Fitting a nanobody to an inorganic diphosphatase

This site on the inorganic diphosphatase of Plesiocystis pacifica posed a problem of mixed chemistry. Its loops set oily leucine, proline and methionine side chains among negatively charged aspartates, while the neighboring strands carried positively charged arginines. Covering nonpolar surface generally helps proteins associate, but taking water away from a charge is costly unless a polar partner replaces it.

The target sequence was: MRVEVPRGSFVKRRPDGSVDFVSPLPSPFDYGSIEDTLAPDGDPMDALILGRQRLVVGARVEVEVWGRVDMLDAGVPDPKCVCTIRGGGPPGERDWRRVWAFFARYVRLKSALNWVRGAARPTRLLGVTRHPRR

The starting nanobody was: QVQLQESGGGLVQAGGSLRLSCAGSGRTSIVYQVAWFRQAPGKEREFVSSILLDSGYTVYRDSVKGRFTIARDNAANAVYLQMNSLKPEDTAVYYCAAIDEFYRIKYWGQGTQVTVSS

The two are predicted to dock like this:
Amino acid sequence: MRVEVPRGSFVKRRPDGSVDFVSPLPSPFDYGSIEDTLAPDGDPMDALILGRQRLVVGARVEVEVWGRVDMLDAGVPDPKCVCTIRGGGPPGERDWRRVWAFFARYVRLKSALNWVRGAARPTRLLGVTRHPRR
Amino acid sequence: QVQLQESGGGLVQAGGSLRLSCAGSGRTSIVYQVAWFRQAPGKEREFVSSILLDSGYTVYRDSVKGRFTIARDNAANAVYLQMNSLKPEDTAVYYCAAIDEFYRIKYWGQGTQVTVSS
């Protein structure tokens, strides 16, 4: 996984370091993309890393995938993997509640922002699914 | 155990057309998505287009939208990429890839060269 948004940041960066967008909420998770994946929108799968680590933009880390956030962003599927650093063990119940709470707030705020910008299609959380370890 | 075989590459003048084909064999039932990628010398491999096999939903990179069409041929167990209005910038090795139900890219073809001369 390559880190694009360090925990506590509002700013997502492209691989070349340029700003991709500014989030309306600080990310409580390290956030990035998983190599050798393809999401339905043609990009690598987005991922969030749980835990207390502090990573920097451009860091490459090995992760374990424990589940998925399924959401729509202005009507477009935007799934996200829920991960930990390799060897960090499975997320606890508190971790899953934090994932849910963040994305529930994020989609409501993003939906309001999209509506102000004239987008009619919903941004909404479809669910959080836990996977058995691969 | 899926094997992917690309065909249809070659040399074409700018403004011309080519059709690439990606034929699948083996346990193709585990394939949920097929995509085309391309790689020019000295550059990173980049996404071109994809199709979800169950719904037929397609995605294109912006630079090829309107010029390229991805579609499946169920009778031939294949996916093709129709490339129209070709530009020199489209010169690359084109790879097809098979994606499983967990969004993992599991299988790659060997690649086929596309060269667009001005």

Every structure here was predicted, and every verdict on binding was calculated from the modelled interface, with nothing measured. Residues are numbered sequentially along each chain, without an antibody numbering scheme. A script chose each swap and applied it to the working design, meaning the best one so far.

In the starting model, the nanobody met the target loop running from D36 to M45, along with the target's R68. It did so through its framework and two of its variable loops, CDR2 and CDR3.

Design 1. The swap I105Y replaced a CDR3 isoleucine that lay against target D36, T37 and L38 and shared a backbone-to-backbone hydrogen bond with D36. Computed binding went down sharply. The nanobody could no longer be placed reliably on the target, so there were no new contacts to interpret. The long tyrosine ring may not have fitted where the two backbones ran so close together.

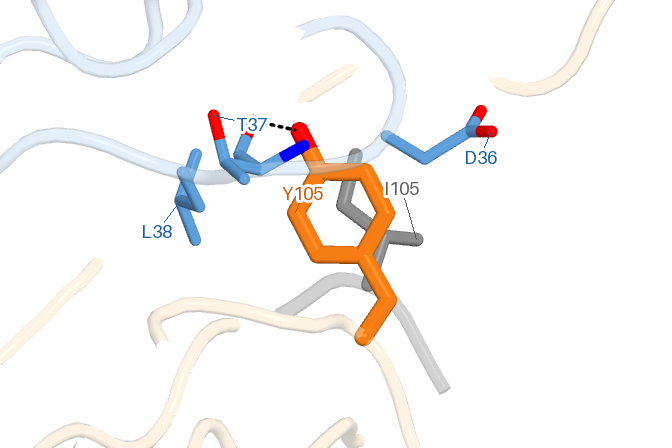
I105Y is shown with target D36, T37 and L38, with the old side chain in gray, the new one in orange and the target's residues in blue. Throughout, dashed lines are the polar contacts of just the one model drawn; a bond that most other predictions lack is treated as absent in the text.

Design 2. Y103I changed a CDR3 tyrosine that touched target L38, P40, M45 and R68, its backbone hydrogen-bonded to that of L38. The swap was predicted to be severely damaging, and no dependable arrangement of the complex emerged. Isoleucine is hydrophobic, but it is short and branched, and it probably could not cover the surface spanned by the flat ring.

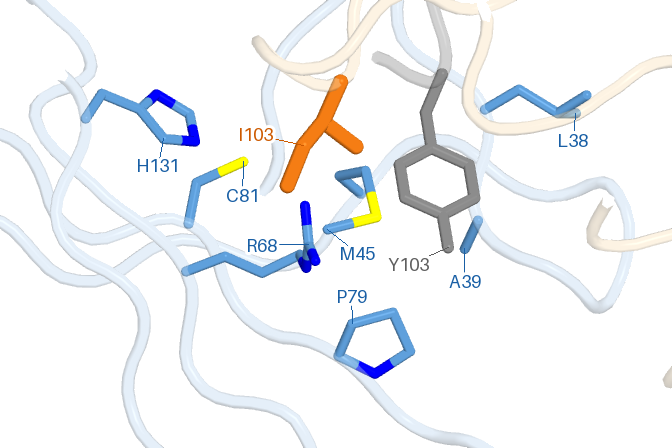
Y103I is shown among target residues including L38, M45, R68 and P79.

Design 3. F102W enlarged a CDR3 phenylalanine that had no consistent contact with the target. This was predicted to strengthen binding. The tryptophan reached target G67, R68 and H131, suggesting that its double ring bridged a gap that phenylalanine could not. Broad aromatic faces suit such a patch, since they can lie over glycine backbone and against arginine or histidine. F102W entered the working design.

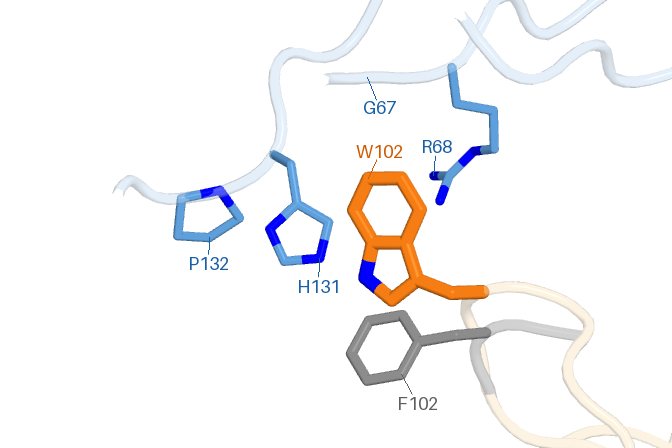
F102W appears beside target G67, R68, H131 and P132.

Design 4. In CDR2, V59Q put a polar amide in place of a valine that rested on target D41. Computed binding went up. The glutamine still touched D41, and the nanobody's nearby Y57 gained a contact with target P40. An amide was plausibly a better neighbor for a charged aspartate, although no hydrogen bond between them appeared. The working design now carried both F102W and V59Q.

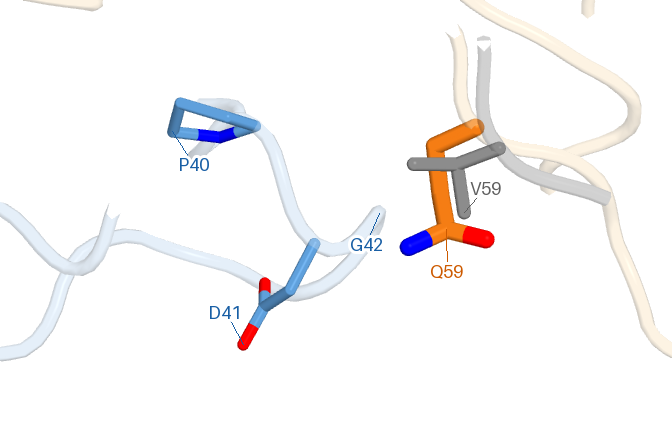
V59Q is drawn with target P40, D41 and G42.

Design 5. I99W introduced tryptophan at a CDR3 position where isoleucine contacted target L38. By the model, this nanobody was far less likely to bind, and its position on the target became uncertain. Several nanobody side chains already surrounded L38, so there was probably too little room for such a large ring.

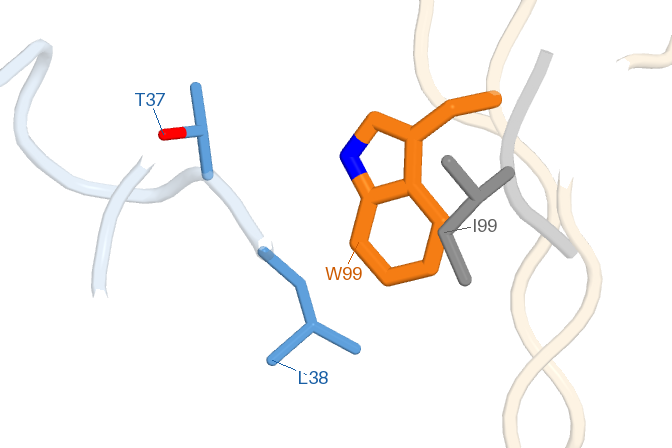
I99W is shown next to target T37 and L38.

Design 6. Y57F removed the hydroxyl from a CDR2 tyrosine that sat against target P40 and P77. The swap was predicted to be tolerated, with binding about the same. Phenylalanine kept both proline contacts and also touched target V76. Aromatic rings pair well with prolines, and the ring seemed to matter more here than the hydroxyl. With no clear gain, the working design kept Y57.

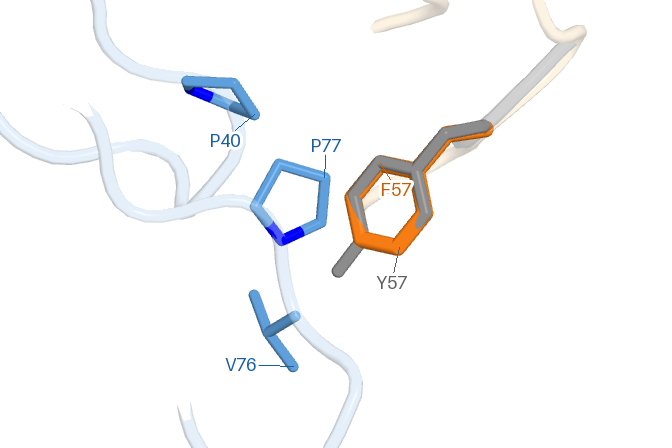
Y57F appears with target P40, V76 and P77.

Design 7. I99V trimmed one carbon from the CDR3 isoleucine that touched target L38. Computed binding was essentially unchanged, and valine still reached the leucine. Taken with I99W, this suggested a position that accepted a compact aliphatic side chain but little extra bulk. I99 stayed in place.

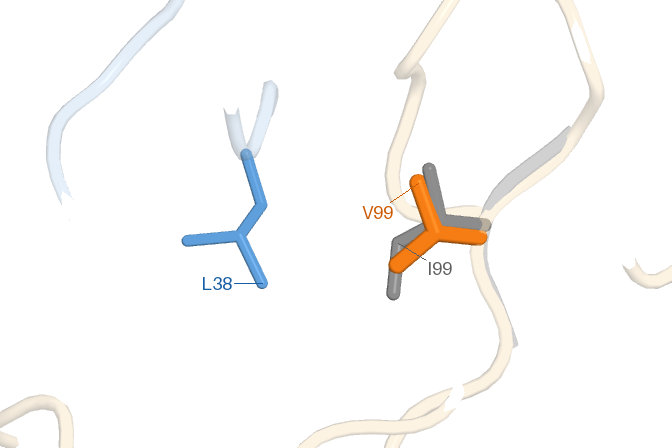
I99V is drawn beside target L38.

Design 8. E101Y replaced a CDR3 glutamate whose backbone formed a hydrogen bond to target R68. The swap was computed to be unfavorable. Yet the tyrosine kept that bond and lay against target R68 and T129, while the nanobody's W102 and Y103 gained hydrogen bonds to target H131 and R68, respectively. These contacts did not explain the decline. One possibility was that losing a negative charge near the arginine cost more than they returned.

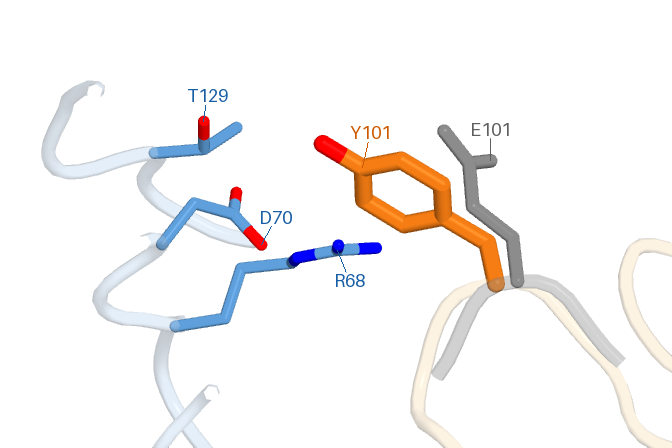
E101Y is shown with target R68, D70 and T129.

Design 9. R104K exchanged one positive side chain for another at a CDR3 position that only grazed target D36 and T37. Predicted binding held about level. Lysine made the same marginal contact, so arginine's particular head group appeared to be dispensable. The working design retained R104.

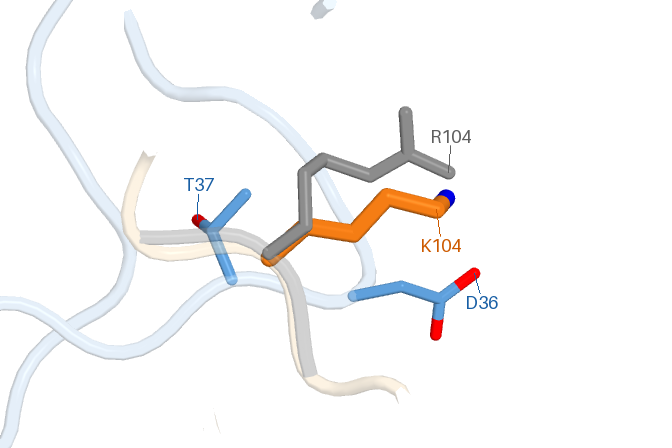
R104K appears alongside target D36 and T37.

Design 10. Y103W put a larger ring in place of the CDR3 tyrosine, which in the working design contacted target L38, P40, M45, R68 and P79. This was predicted to weaken binding greatly. Tryptophan preserved the backbone hydrogen bond with L38, still met M45, R68 and P79, and reached target C81, but it no longer nestled against L38 or P40. Since isoleucine had also fared badly, the position seemed to need tyrosine's particular shape, and perhaps its hydroxyl.

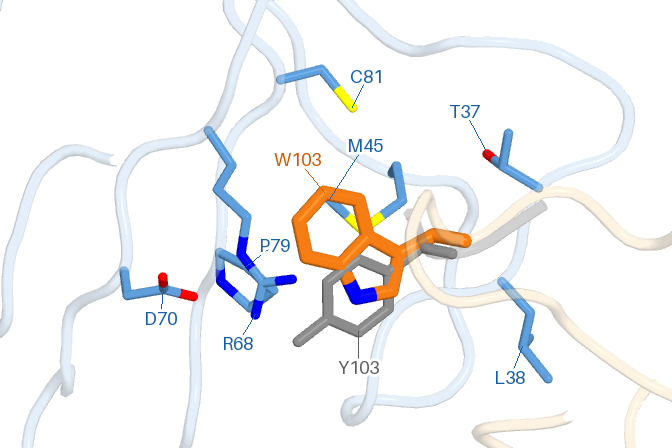
Y103W is drawn among target residues including L38, M45, R68, P79 and C81.

Design 11. W102M substituted a flexible methionine for the CDR3 tryptophan, which by then lay across target V65, G67, R68, R130 and H131. Computed binding went down. Methionine held on to V65 and H131 alone, probably because a slender chain could not cover the patch as a broad, rigid ring did.

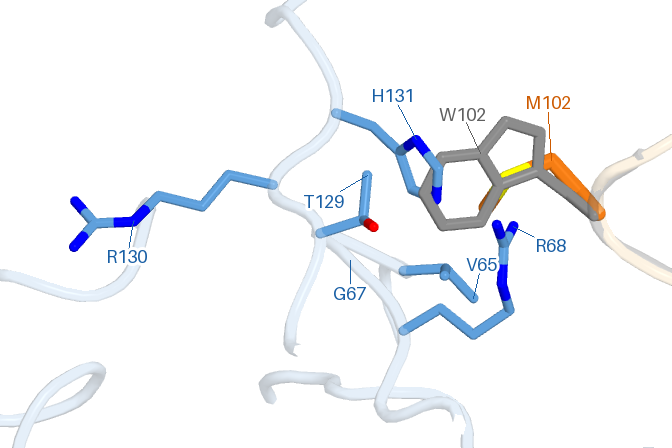
W102M is shown with target V65, G67, R68, T129, R130 and H131.

Design 12. Y57R placed a positive charge where the CDR2 tyrosine leaned on target P40 and P77. The model rated this design much less likely to bind. Arginine only brushed P77, and elsewhere the nanobody lost both the contact from its L52 to target P40 and the hydrogen bond from its E101 backbone to target R68. Given that phenylalanine had been tolerated, a ring against the prolines may have helped to seat the wider interface.

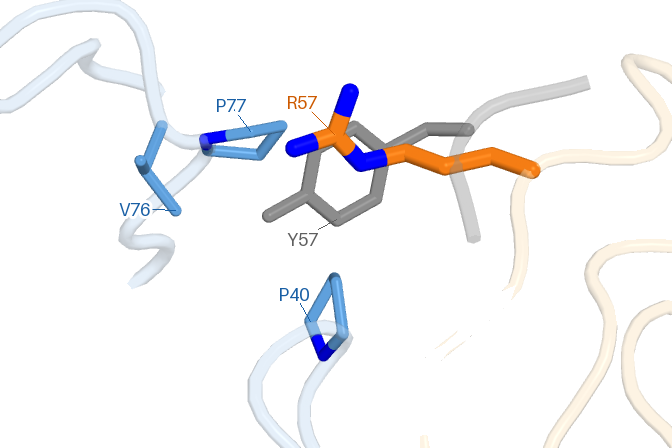
Y57R appears beside target P40, V76 and P77.

Design 13. S50E lengthened and charged a CDR2 serine that made only glancing contact with target L38 and P40. The swap was predicted to be damaging. Glutamate made fuller contact with both residues and added a hydrogen bond to the backbone of target G42, so the contacts alone did not account for the result. Partly burying a negative charge near the target's acidic D41 may have outweighed those gains.

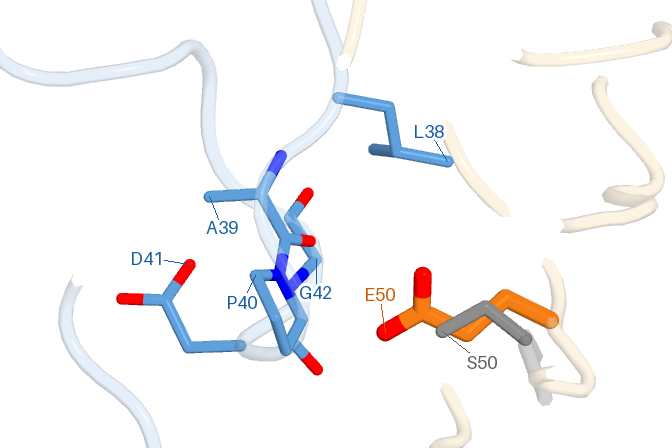
S50E is drawn with the target stretch from L38 to G42.

Design 14. R104G removed the side chain of the CDR3 arginine that skimmed target D36 and T37. Computed binding fell steeply, and the model gave no trustworthy placement of the nanobody. Such light contacts hardly explained so large a loss. Because lysine had been tolerated, glycine may have loosened the backbone between the nanobody's Y103 and I105, removed a useful positive charge near the acidic target loop, or both.

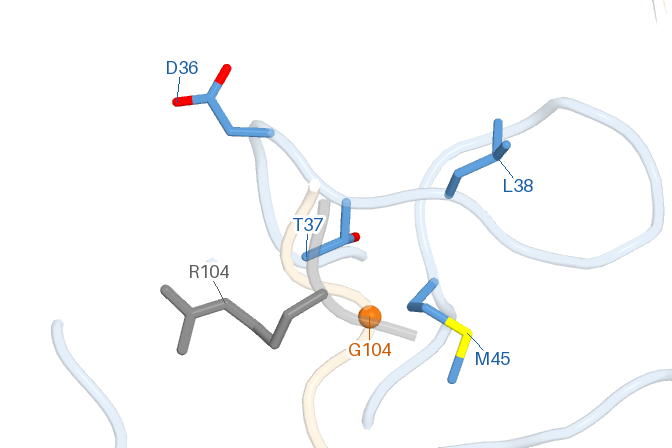
R104G is shown with target D36, T37, L38 and M45.

Design 15. E101Q put a neutral amide of similar size in place of the CDR3 glutamate whose backbone bonded to target R68. This was predicted to weaken binding. Glutamine was left with only a faint contact to R68, and the nanobody's Y103 lost its own contact with that arginine. Both replacements at position 101 had removed the charge and done worse, which pointed to an electrostatic role for glutamate, even without a modelled salt bridge.

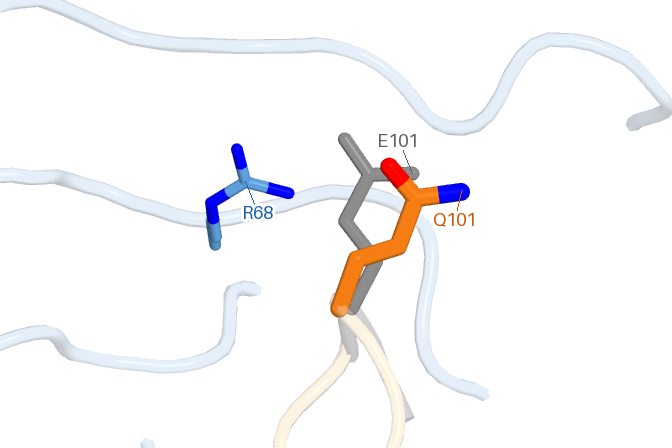
E101Q appears next to target R68.

Design 16. W102T put a small, polar threonine where the CDR3 tryptophan covered target V65, G67, R68, R130 and H131. The swap was computed to be strongly unfavorable. Threonine made no lasting contact with the target, and the hydrogen bond from the nanobody's E101 backbone to R68 disappeared too. The loss was larger than with methionine, consistent with a need for both reach and breadth at this position.

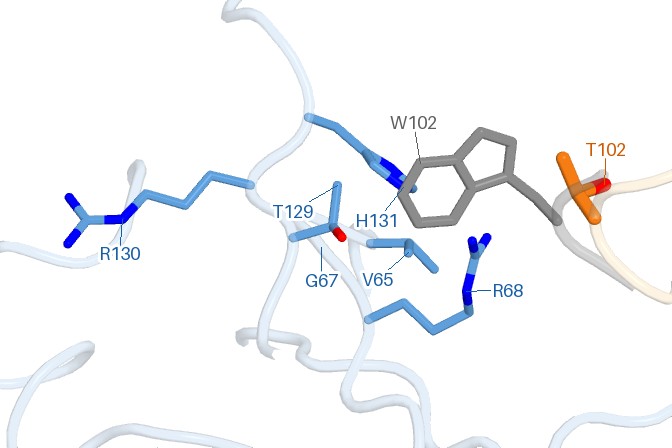
W102T is drawn with target V65, G67, R68, T129, R130 and H131.

The best design overall was design 4, which carried F102W and V59Q. By the model, it was far more likely to bind than the starting nanobody, although confidence in its predicted interface was only moderate.

Its sequence was: QVQLQESGGGLVQAGGSLRLSCAGSGRTSIVYQVAWFRQAPGKEREFVSSILLDSGYTQYRDSVKGRFTIARDNAANAVYLQMNSLKPEDTAVYYCAAIDEWYRIKYWGQGTQVTVSS

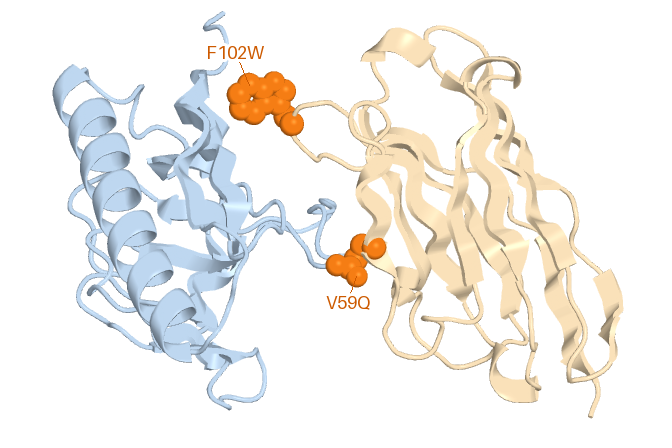
The whole final complex is shown with the target in pale blue, the nanobody in pale orange and the side chains changed by V59Q and F102W as orange spheres.

The predictions favored a binder that fitted closely around the target's L38. The nanobody's Q33, F37, F47, I99, Y103 and I105 gathered around that leucine, while the backbones of Y103 and I105 paired with the target loop and Q33 hydrogen-bonded to the leucine's backbone. Among the side chains tried, position 103 wanted tyrosine, 105 wanted isoleucine over tyrosine, and 99 accepted isoleucine or valine. Positions 33, 37 and 47 were never varied.

Around that center, the model preferred tryptophan at nanobody position 102 to cover the patch near target R68 and H131, tyrosine or phenylalanine at 57 against the target's prolines, and glutamine over valine at 59 beside target D41. It also favored keeping glutamate at 101, arginine or lysine at 104, and the small serine at 50. The changes to avoid were large rings at 99 or 105, a different shape at 103, loss of the ring at 57 or 102, a neutral residue at 101, glycine at 104 and glutamate at 50. Extra contacts alone were a poor guide, since both designs that added hydrogen bonds while altering a charge were predicted to bind less well.